Mutating a minibinder against a DUF3010 domain protein

Covering greasy side chains takes water away from the polar groups around them, and those groups then need new partners. That was the problem at this site on a DUF3010 domain-containing protein from Gammaproteobacteria, where a strand and nearby loops and helices mixed hydrophobic residues with charges and exposed backbone. Binding was never measured, and every structure and effect here came from a predictive model.

Target sequence: MKICAVELRSNEAVICLLSKSNGLFDIPECRAQKFIMQDSLNNEEMKKFQQTFQKLLNDYNVDRVVIRTRETRGKFAGSAVGFKLEAALQLIDGVEVDFMTNQEIKERLKRNPLGIEFRATGLRQFQEAAFMTGYAYLSK

Starting binder, 71 residues: DRFTNHIIEVRLKGKYAVIQIYDLGGKLKYFNTLNLRQASEYSEEIRNDPGFRSLYLKLKPVVDQMRRDAQ

Predicted starting complex, target first:
């Protein structure tokens, strides 16, 4: 199974492709590491984000998008722009979107700790949260 | 052998075997972390894929020995 793991923060969607098959993880090549929303009140920019994301999923034969949930209220609530990007991803035709709560990620990482150093992945440091979300999702 | 040109590293970390598989250029190609006190999910999935059979034959004895030593 190949997934696109997504961390939504500030005005950005940070992504990481991750695959697990035959009991082994691998990190597929990907042309993009994040998408930045400059003006979420601009209808064409929002449509472009959605279209560009859909094309990436198709080009890399991604089976599923996995998004880390964020709080909607309180001191640590996710950004409004981030929730707009989340909704845009959910609305892409032909794309299956699943969610991972912080609690679910924590529980799966407890059962399936990451034994490698993150640095060994070759990913950019800002992708770590997206990577760990995808790793937890593909773990049992 | 599909993995003849790969470097396979298996390290013990507590009750876990940490598997890292590199190409000759040093790029990490595959990885997992196996709980040595549980049935190996790794062995079942790889056994059923002929493209990964040689990796299974190389990894299984090492992981099995680590599992015995950890008991």
């Amino acid at each position: 199974m190949k997934i696109c793991a997504v961390e939504l923060r500030s005005n950005e969607a940070v992504i990481c492709l991750l695959s697990k098959s035959n009991g082994l993880f691998d990190i597929p090549e990907c042309r993009a590491q994040k998408f930045i929303m400059q003006d979420s009140l601009n209808n064409e920019e929002m449509k472009k984000f959605q279209q560009t994301f859909q094309k990436l999923l198709n080009d890399y034969n991604v089976d599923r998008v996995v998004i880390r949930t964020r709080e909607t209220r309180g001191k640590f609530a996710g950004s409004a722009v981030g929730f707009k990007l989340e909704a845009a991803l959910q609305l892409i035709d032909g794309v299956e979107v699943d969610f991972m709560t912080n609690q679910e990620i924590k529980e799966r990482l407890k059962r399936n700790p990451l034994g490698i150093e993150f640095r060994a992945t070759g990913l950019r440091q800002f992708q770590e949260a997206a990577f760990m979300t995808g790793y937890a999702y593909l773990s049992k | 052998d599909r993995f003849t040109n790969h470097i396979i590293e298996v390290r013990l970390k507590g009750k876990y075997a940490v598997i890292q598989i590199y190409d000759l250029g040093g790029k990490l190609k595959y990885f997992n972390t196996l709980n040595l006190r549980q049935a190996s999910e790794y062995s079942e999935e790889i056994r059923n894929d002929p493209g990964f059979r040689s990796l299974y034959l190389k990894l299984k004895p090492v992981v099995d020995q680590m599992r015995r030593d950890a008991q």

Each design was made from the best one so far, the incumbent, and compared with it. Residues belong to the binder unless marked as the target's.

The first design was V18T/I21E/I46R. V18 had rested on target G115 and I46 on target N22, while I21 grazed target L24. When it was evaluated for binding, the predicted call was strongly unfavorable. T18 only brushed the target, R46 had no steady partner, and Y16 and T33 lost packing. Polar groups probably suited these hydrophobic positions poorly.

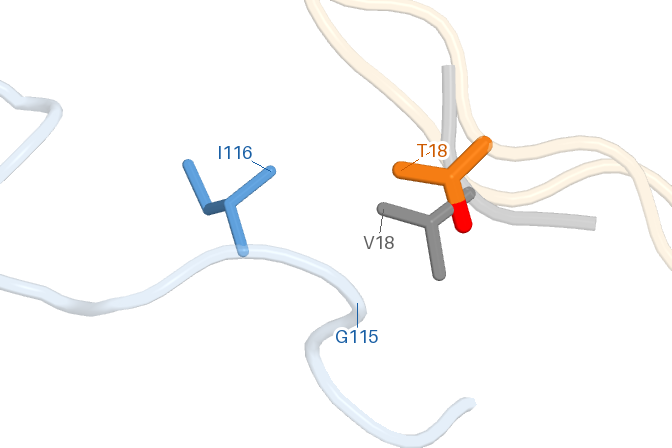
V18T beside target G115 and I116, with the old side chain gray, the new one orange and target residues blue. In every panel, a dashed line is a polar contact in that particular model; only those that persist from model to model count as bonds in the text.

K27H/D49Q replaced a salt bridge to target E29 and an aspartate hydrogen-bonded to target N22. The predicted effect on binding was about neutral, and the incumbent stayed. H27 made no steady contact, and Q49 touched target N22 without the hydrogen bond. Both lost bonds seemed dispensable, perhaps because water competed for them.

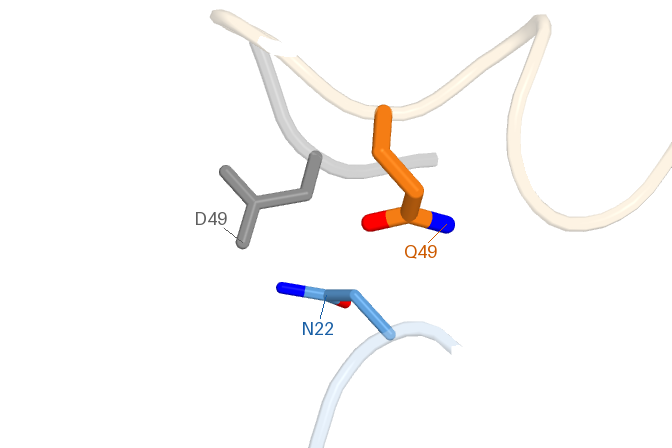
D49Q beside target N22.

In Y16A/I19L/K29E, Y16 had lain against target P113, I19 had no steady contact, and K29 skimmed target F25 and D26. The modelled hold on the target loosened sharply. No reliable pose emerged. Losing the ring on proline could have hurt, as could placing an acid near target D26.

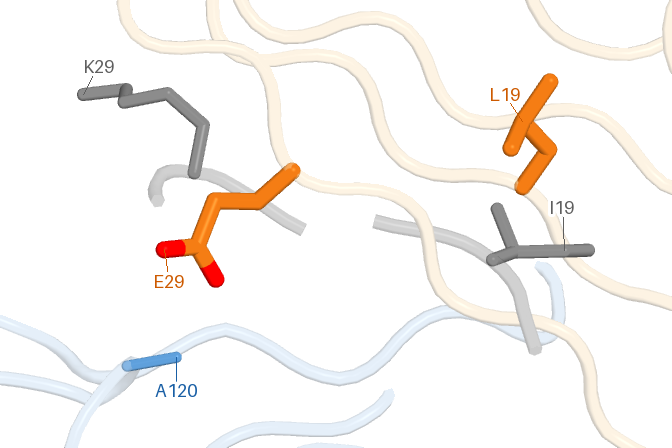
K29E and I19L overlaid on the earlier pose, with target A120.

Y30F/F31S/I46Q changed the third strand, where Y30 covered target L24 and D26, along with the I46 contact to target N22. F31 had paired its backbone with target F25 and set its ring among target F25, I27, I116, F131 and Y135. Introducing these mutations brought a steep decline in predicted binding. The model could not place the binder with confidence, plausibly because serine left that hydrophobic pocket empty.

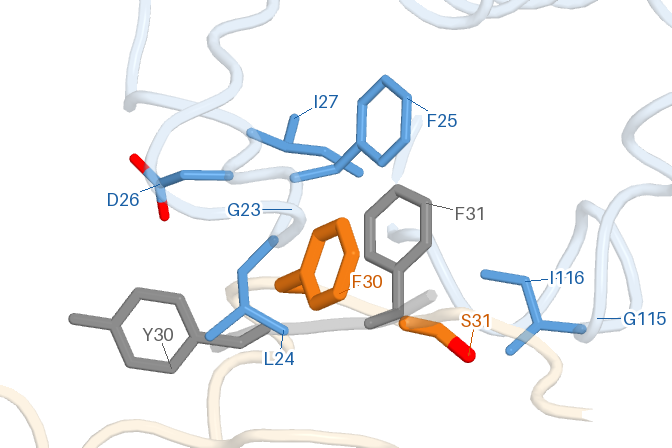
F31S and Y30F near target L24, F25, D26, I27 and I116.

L28V/F31I shortened a leucine lying on target A120 and put an aliphatic group in place of the pocket ring. The computed verdict was strongly unfavorable. No dependable complex formed. Hydrophobicity alone may not have sufficed at position 31, although L28V could share the blame.

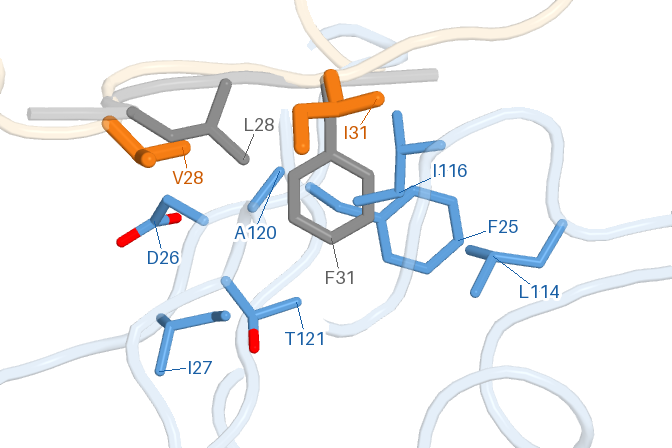
F31I and L28V overlaid on the earlier pose, near target F25, I27, I116 and A120.

F31Y/E41N/L55M added a hydroxyl to the pocket ring, removed a salt bridge to target K20 and replaced a leucine touching target L24. The predicted effect was highly unfavorable for binding. The pose became uncertain. A buried hydroxyl without a partner is costly, which offered one explanation.

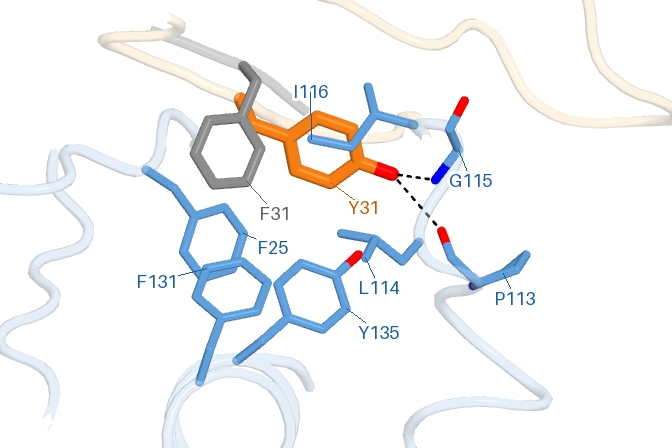
F31Y among target F25, I116, F131 and Y135.

K27L/L28H altered the loop that met target E29 through K27 and target A120 through L28. The binder's predicted grip loosened greatly. No convincing pose was found. Since the salt bridge had seemed expendable, suspicion fell on the polar histidine or on a change in loop shape.

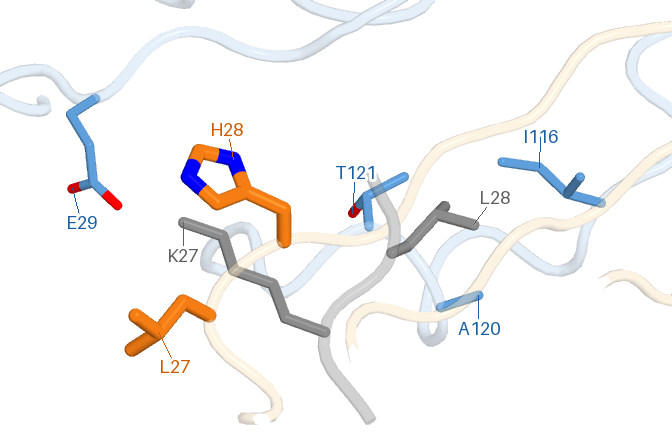
L28H and K27L overlaid on the earlier pose, near target E29, I116 and A120.

F31Y/D49E put tyrosine at the pocket position and lengthened the aspartate bonded to target N22. What came out was a large drop in expected binding. Again the binder had no settled position. Position 49 had accepted glutamine, so the recurring tyrosine was the likelier cause.

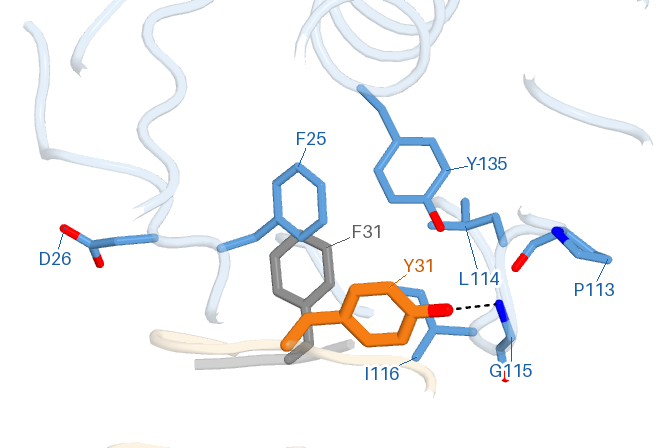
F31Y near target F25, L114, I116 and Y135.

E9K/Y22L/G25K changed residues with no steady target contact. On evaluation, the predicted call was favorable, and this design became the incumbent. The new side chains also stayed off the target. Elsewhere R11 gained a hydrogen bond to the backbone of target G115, while L28, Y42 and D49 lost some packing. The benefit was presumably indirect, and the contacts did not single out a cause.

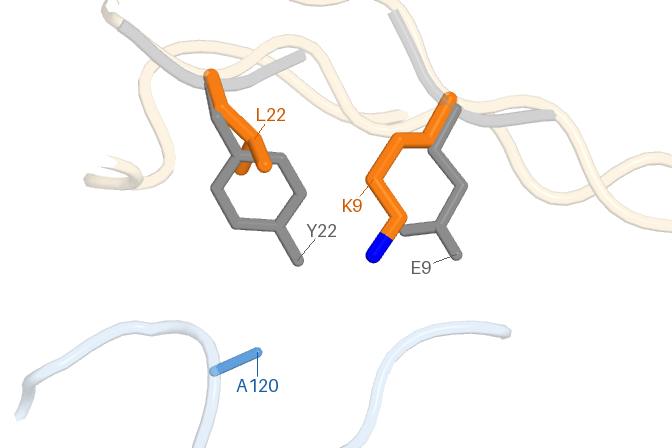
Y22L and E9K, with target A120.

K27I/L28W/K29R came next. In the new incumbent, K27 had no steady partner, L28 grazed target I116, A120 and T121, and K29 grazed target F25, D26 and I27. The modelled effect on binding was very unfavorable. The binder adopted a different pose, with none of the new residues steadily engaged. Tryptophan may have been too bulky for the original arrangement.

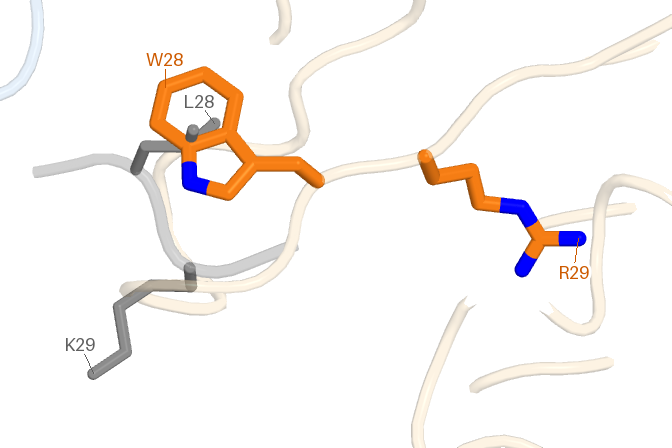
L28W and K29R, with the earlier binder superimposed.

F31V/T33I replaced the pocket ring and a threonine hydrogen-bonded to the backbone of target G115. With these mutations, the computed hold weakened drastically. No pose could be trusted. Valine probably underfilled the pocket, and isoleucine had no hydroxyl to offer the target's loop.

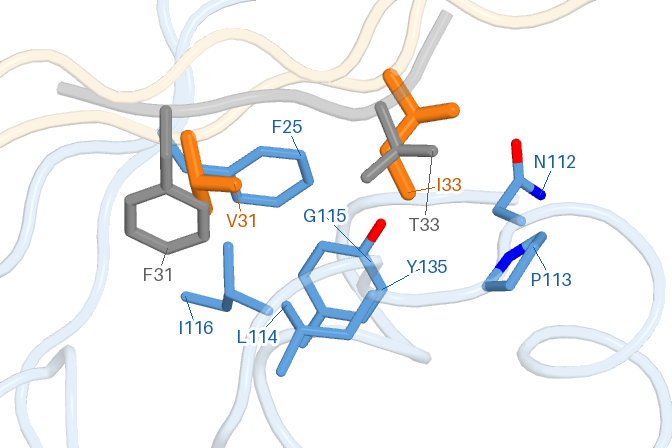
F31V and T33I near target F25, G115, I116 and Y135.

I21V/F52R changed two residues that leaned on target L24, with F52 also touching target N22. Introducing them produced a large decline in predicted binding. V21 lost contact, while R52 reached target S21, N22 and L24 and hydrogen-bonded to the backbone of the last. That bond apparently did not make up for the loss of hydrophobic cover.

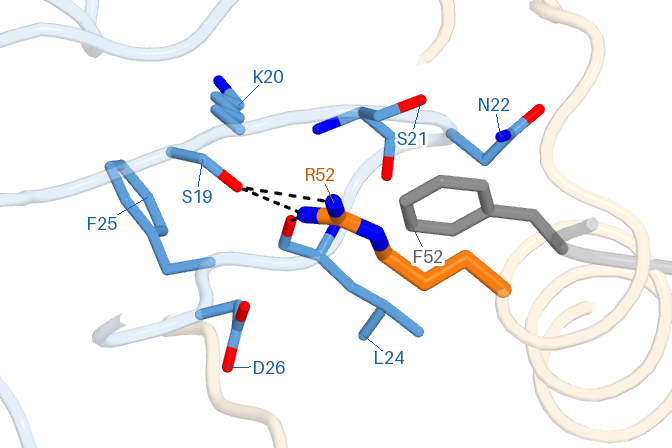
F52R near target S21, N22 and L24, with the earlier binder superimposed.

In K27E/L28P/E41S, K27 had lacked a steady contact, L28 lay lightly against the target around A120, and E41 formed a salt bridge with target K20. The prediction for binding was strongly unfavorable. E27 and S41 found no steady partners, and P28 only brushed target A120. Repulsion from target E29, a loop strained by proline and the lost salt bridge were all possible causes.

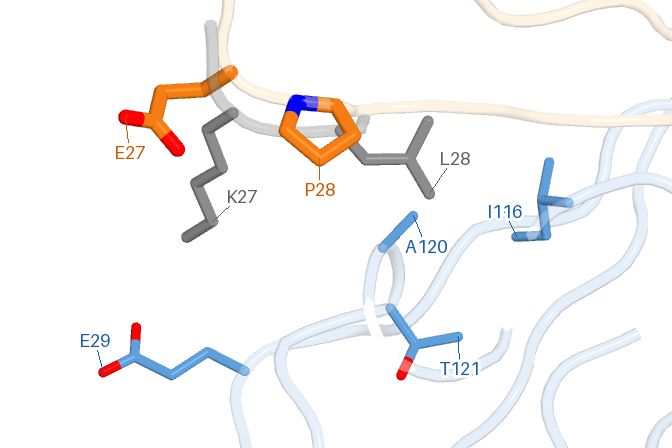
L28P and K27E near target E29, I116 and A120.

S40E/K60R changed one residue in each helix, neither in steady contact with the target. The predicted effect was highly favorable for binding, and the design became the incumbent, keeping E9K/Y22L/G25K. E40 and R60 also stayed clear of the target. However, K13 gained a hydrogen bond to the backbone of target G115, Q38 to target N112, and Y42 to the backbone of target N22, while F52 slipped off target L24. The helices may have settled differently, though the contacts did not show how.

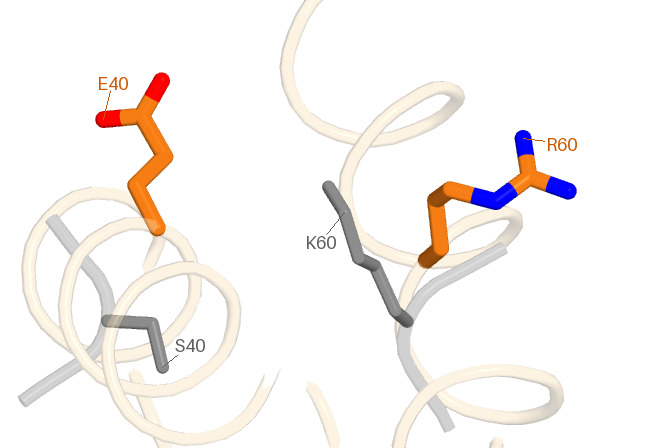
S40E and K60R, with no target residue close enough to draw.

Y30Q/T33V replaced the ring over target L24 and D26 and the threonine bonded to target G115. The modelled hold loosened. Q30 kept its neighbors and added a hydrogen bond to target D26. V33 packed against target L114 and G115 without a hydrogen bond, and V18 lost contact. Valine resembles threonine in shape, so the missing hydroxyl may have mattered, as may the missing ring.

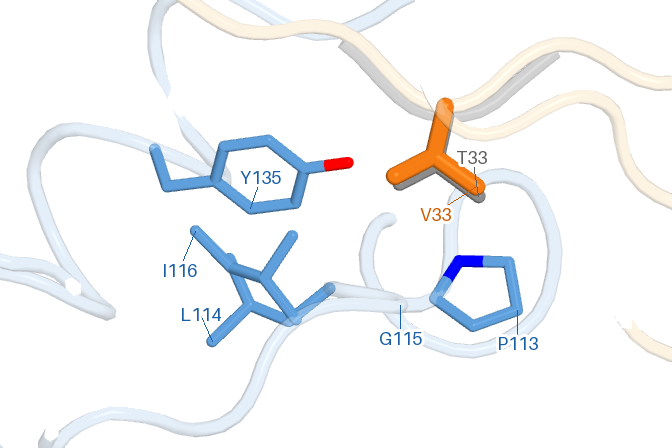
T33V beside target L114, G115 and I116.

L28R/K29A changed residues that lightly touched the target around A120 and F25, respectively. The result was a decline in expected binding. R28 packed on target A120 and T121 and hydrogen-bonded to the backbone of A120, while A29 still only grazed the target. Burying part of a charged side chain, or losing lysine near target D26, may have outweighed the added contact.

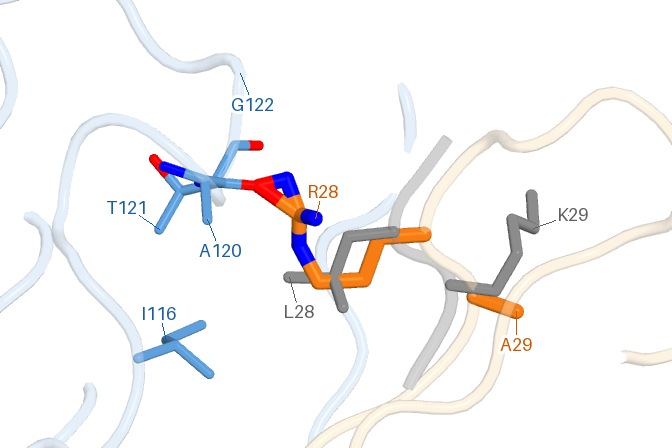
L28R and K29A near target I116, A120 and T121.

I19A/K29G trimmed strand residues that skimmed target L24 and target F25 through I27, respectively. The computed call was strongly unfavorable. The model gave no reliable pose. Alanine and glycine favor strands less than the residues they replaced, so the binder's own sheet may have suffered.

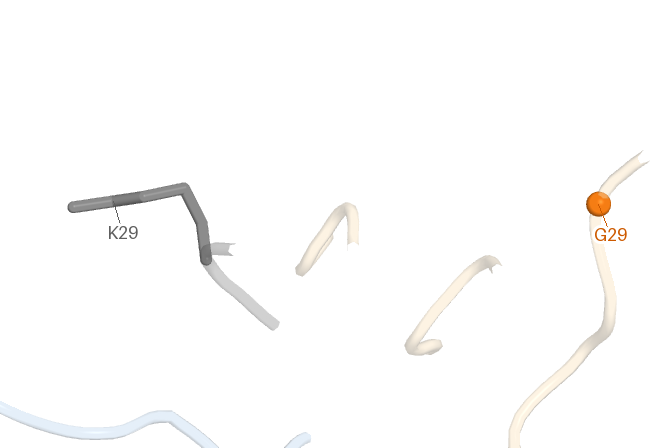
K29G overlaid on the earlier pose, with no target residue close enough to draw.

F31W/Y42I enlarged the pocket ring and replaced a tyrosine that touched target N22 and G23 and bonded to the N22 backbone. The predicted effect on binding was unfavorable. W31 kept the backbone pairing and much of the pocket, adding target D26 and L114 but losing target Y135. I42 touched only target G23, and K13 and T33 lost their bonds to target G115. The larger ring seemed to fit, perhaps by shifting that loop.

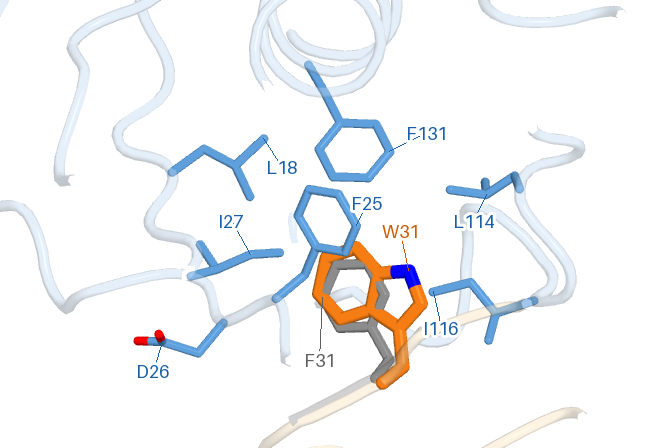
F31W among target F25, I27, L114, I116 and F131.

In F3V/L28V/F52W, F3 had rested on target L24, L28 had grazed the target around A120, and F52 had touched target N22. The binder's predicted hold slackened. V28 packed on target A120 and W52 reached target L24 as well as N22, but V3 and I21 came away from L24. Tryptophan apparently did not replace the cover they had provided.

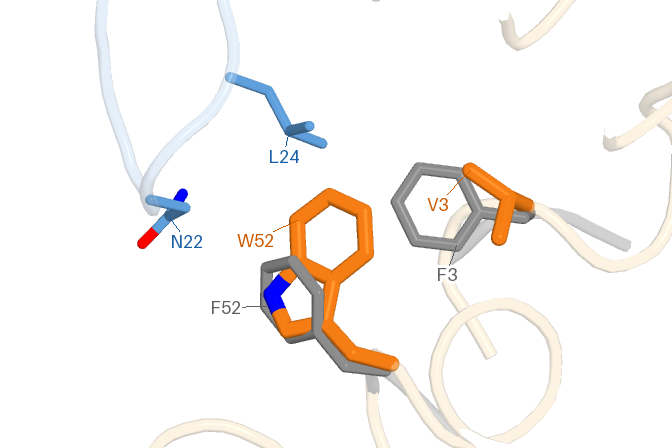
F52W and F3V near target N22 and L24.

The best design overall was E9K/Y22L/G25K/S40E/K60R, with a confidently modelled interface and far better predicted binding than the start.

Final binder: DRFTNHIIKVRLKGKYAVIQILDLKGKLKYFNTLNLRQAEEYSEEIRNDPGFRSLYLKLRPVVDQMRRDAQ

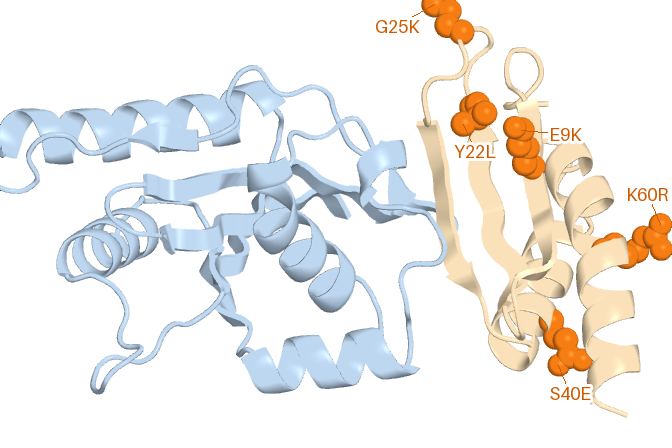
The final complex, with the target pale blue, the binder pale orange and side chains that differ from the start as orange spheres.

The predictions favored a binder whose third strand paired with target F25 and placed phenylalanine at position 31, among target F25, I27, I116, F131 and Y135. Designs with serine, valine, isoleucine or tyrosine there lost a reliable pose, and the one with tryptophan kept it but fared worse. They also favored hydrophobic cover for target L24 from F3, I21, Y30 and L55. Along the target's loop from N112 to I116, the preferred design had packing from Y16, V18 and Q20 and hydrogen bonds from K13, T33 and Q38, while Y42 and F52 met target N22.

The changes to avoid, by these predictions, were polar or smaller replacements at hydrophobic contacts, loss of the T33 hydroxyl, and substitution of L28 or K29 despite their light contacts. K27 and D49 appeared more tolerant, and an added hydrogen bond was no guarantee of improvement. Because mutations always came in groups, each of these preferences remained an inference. Both predicted gains came from leaving the contacting side chains alone and changing residues away from the target.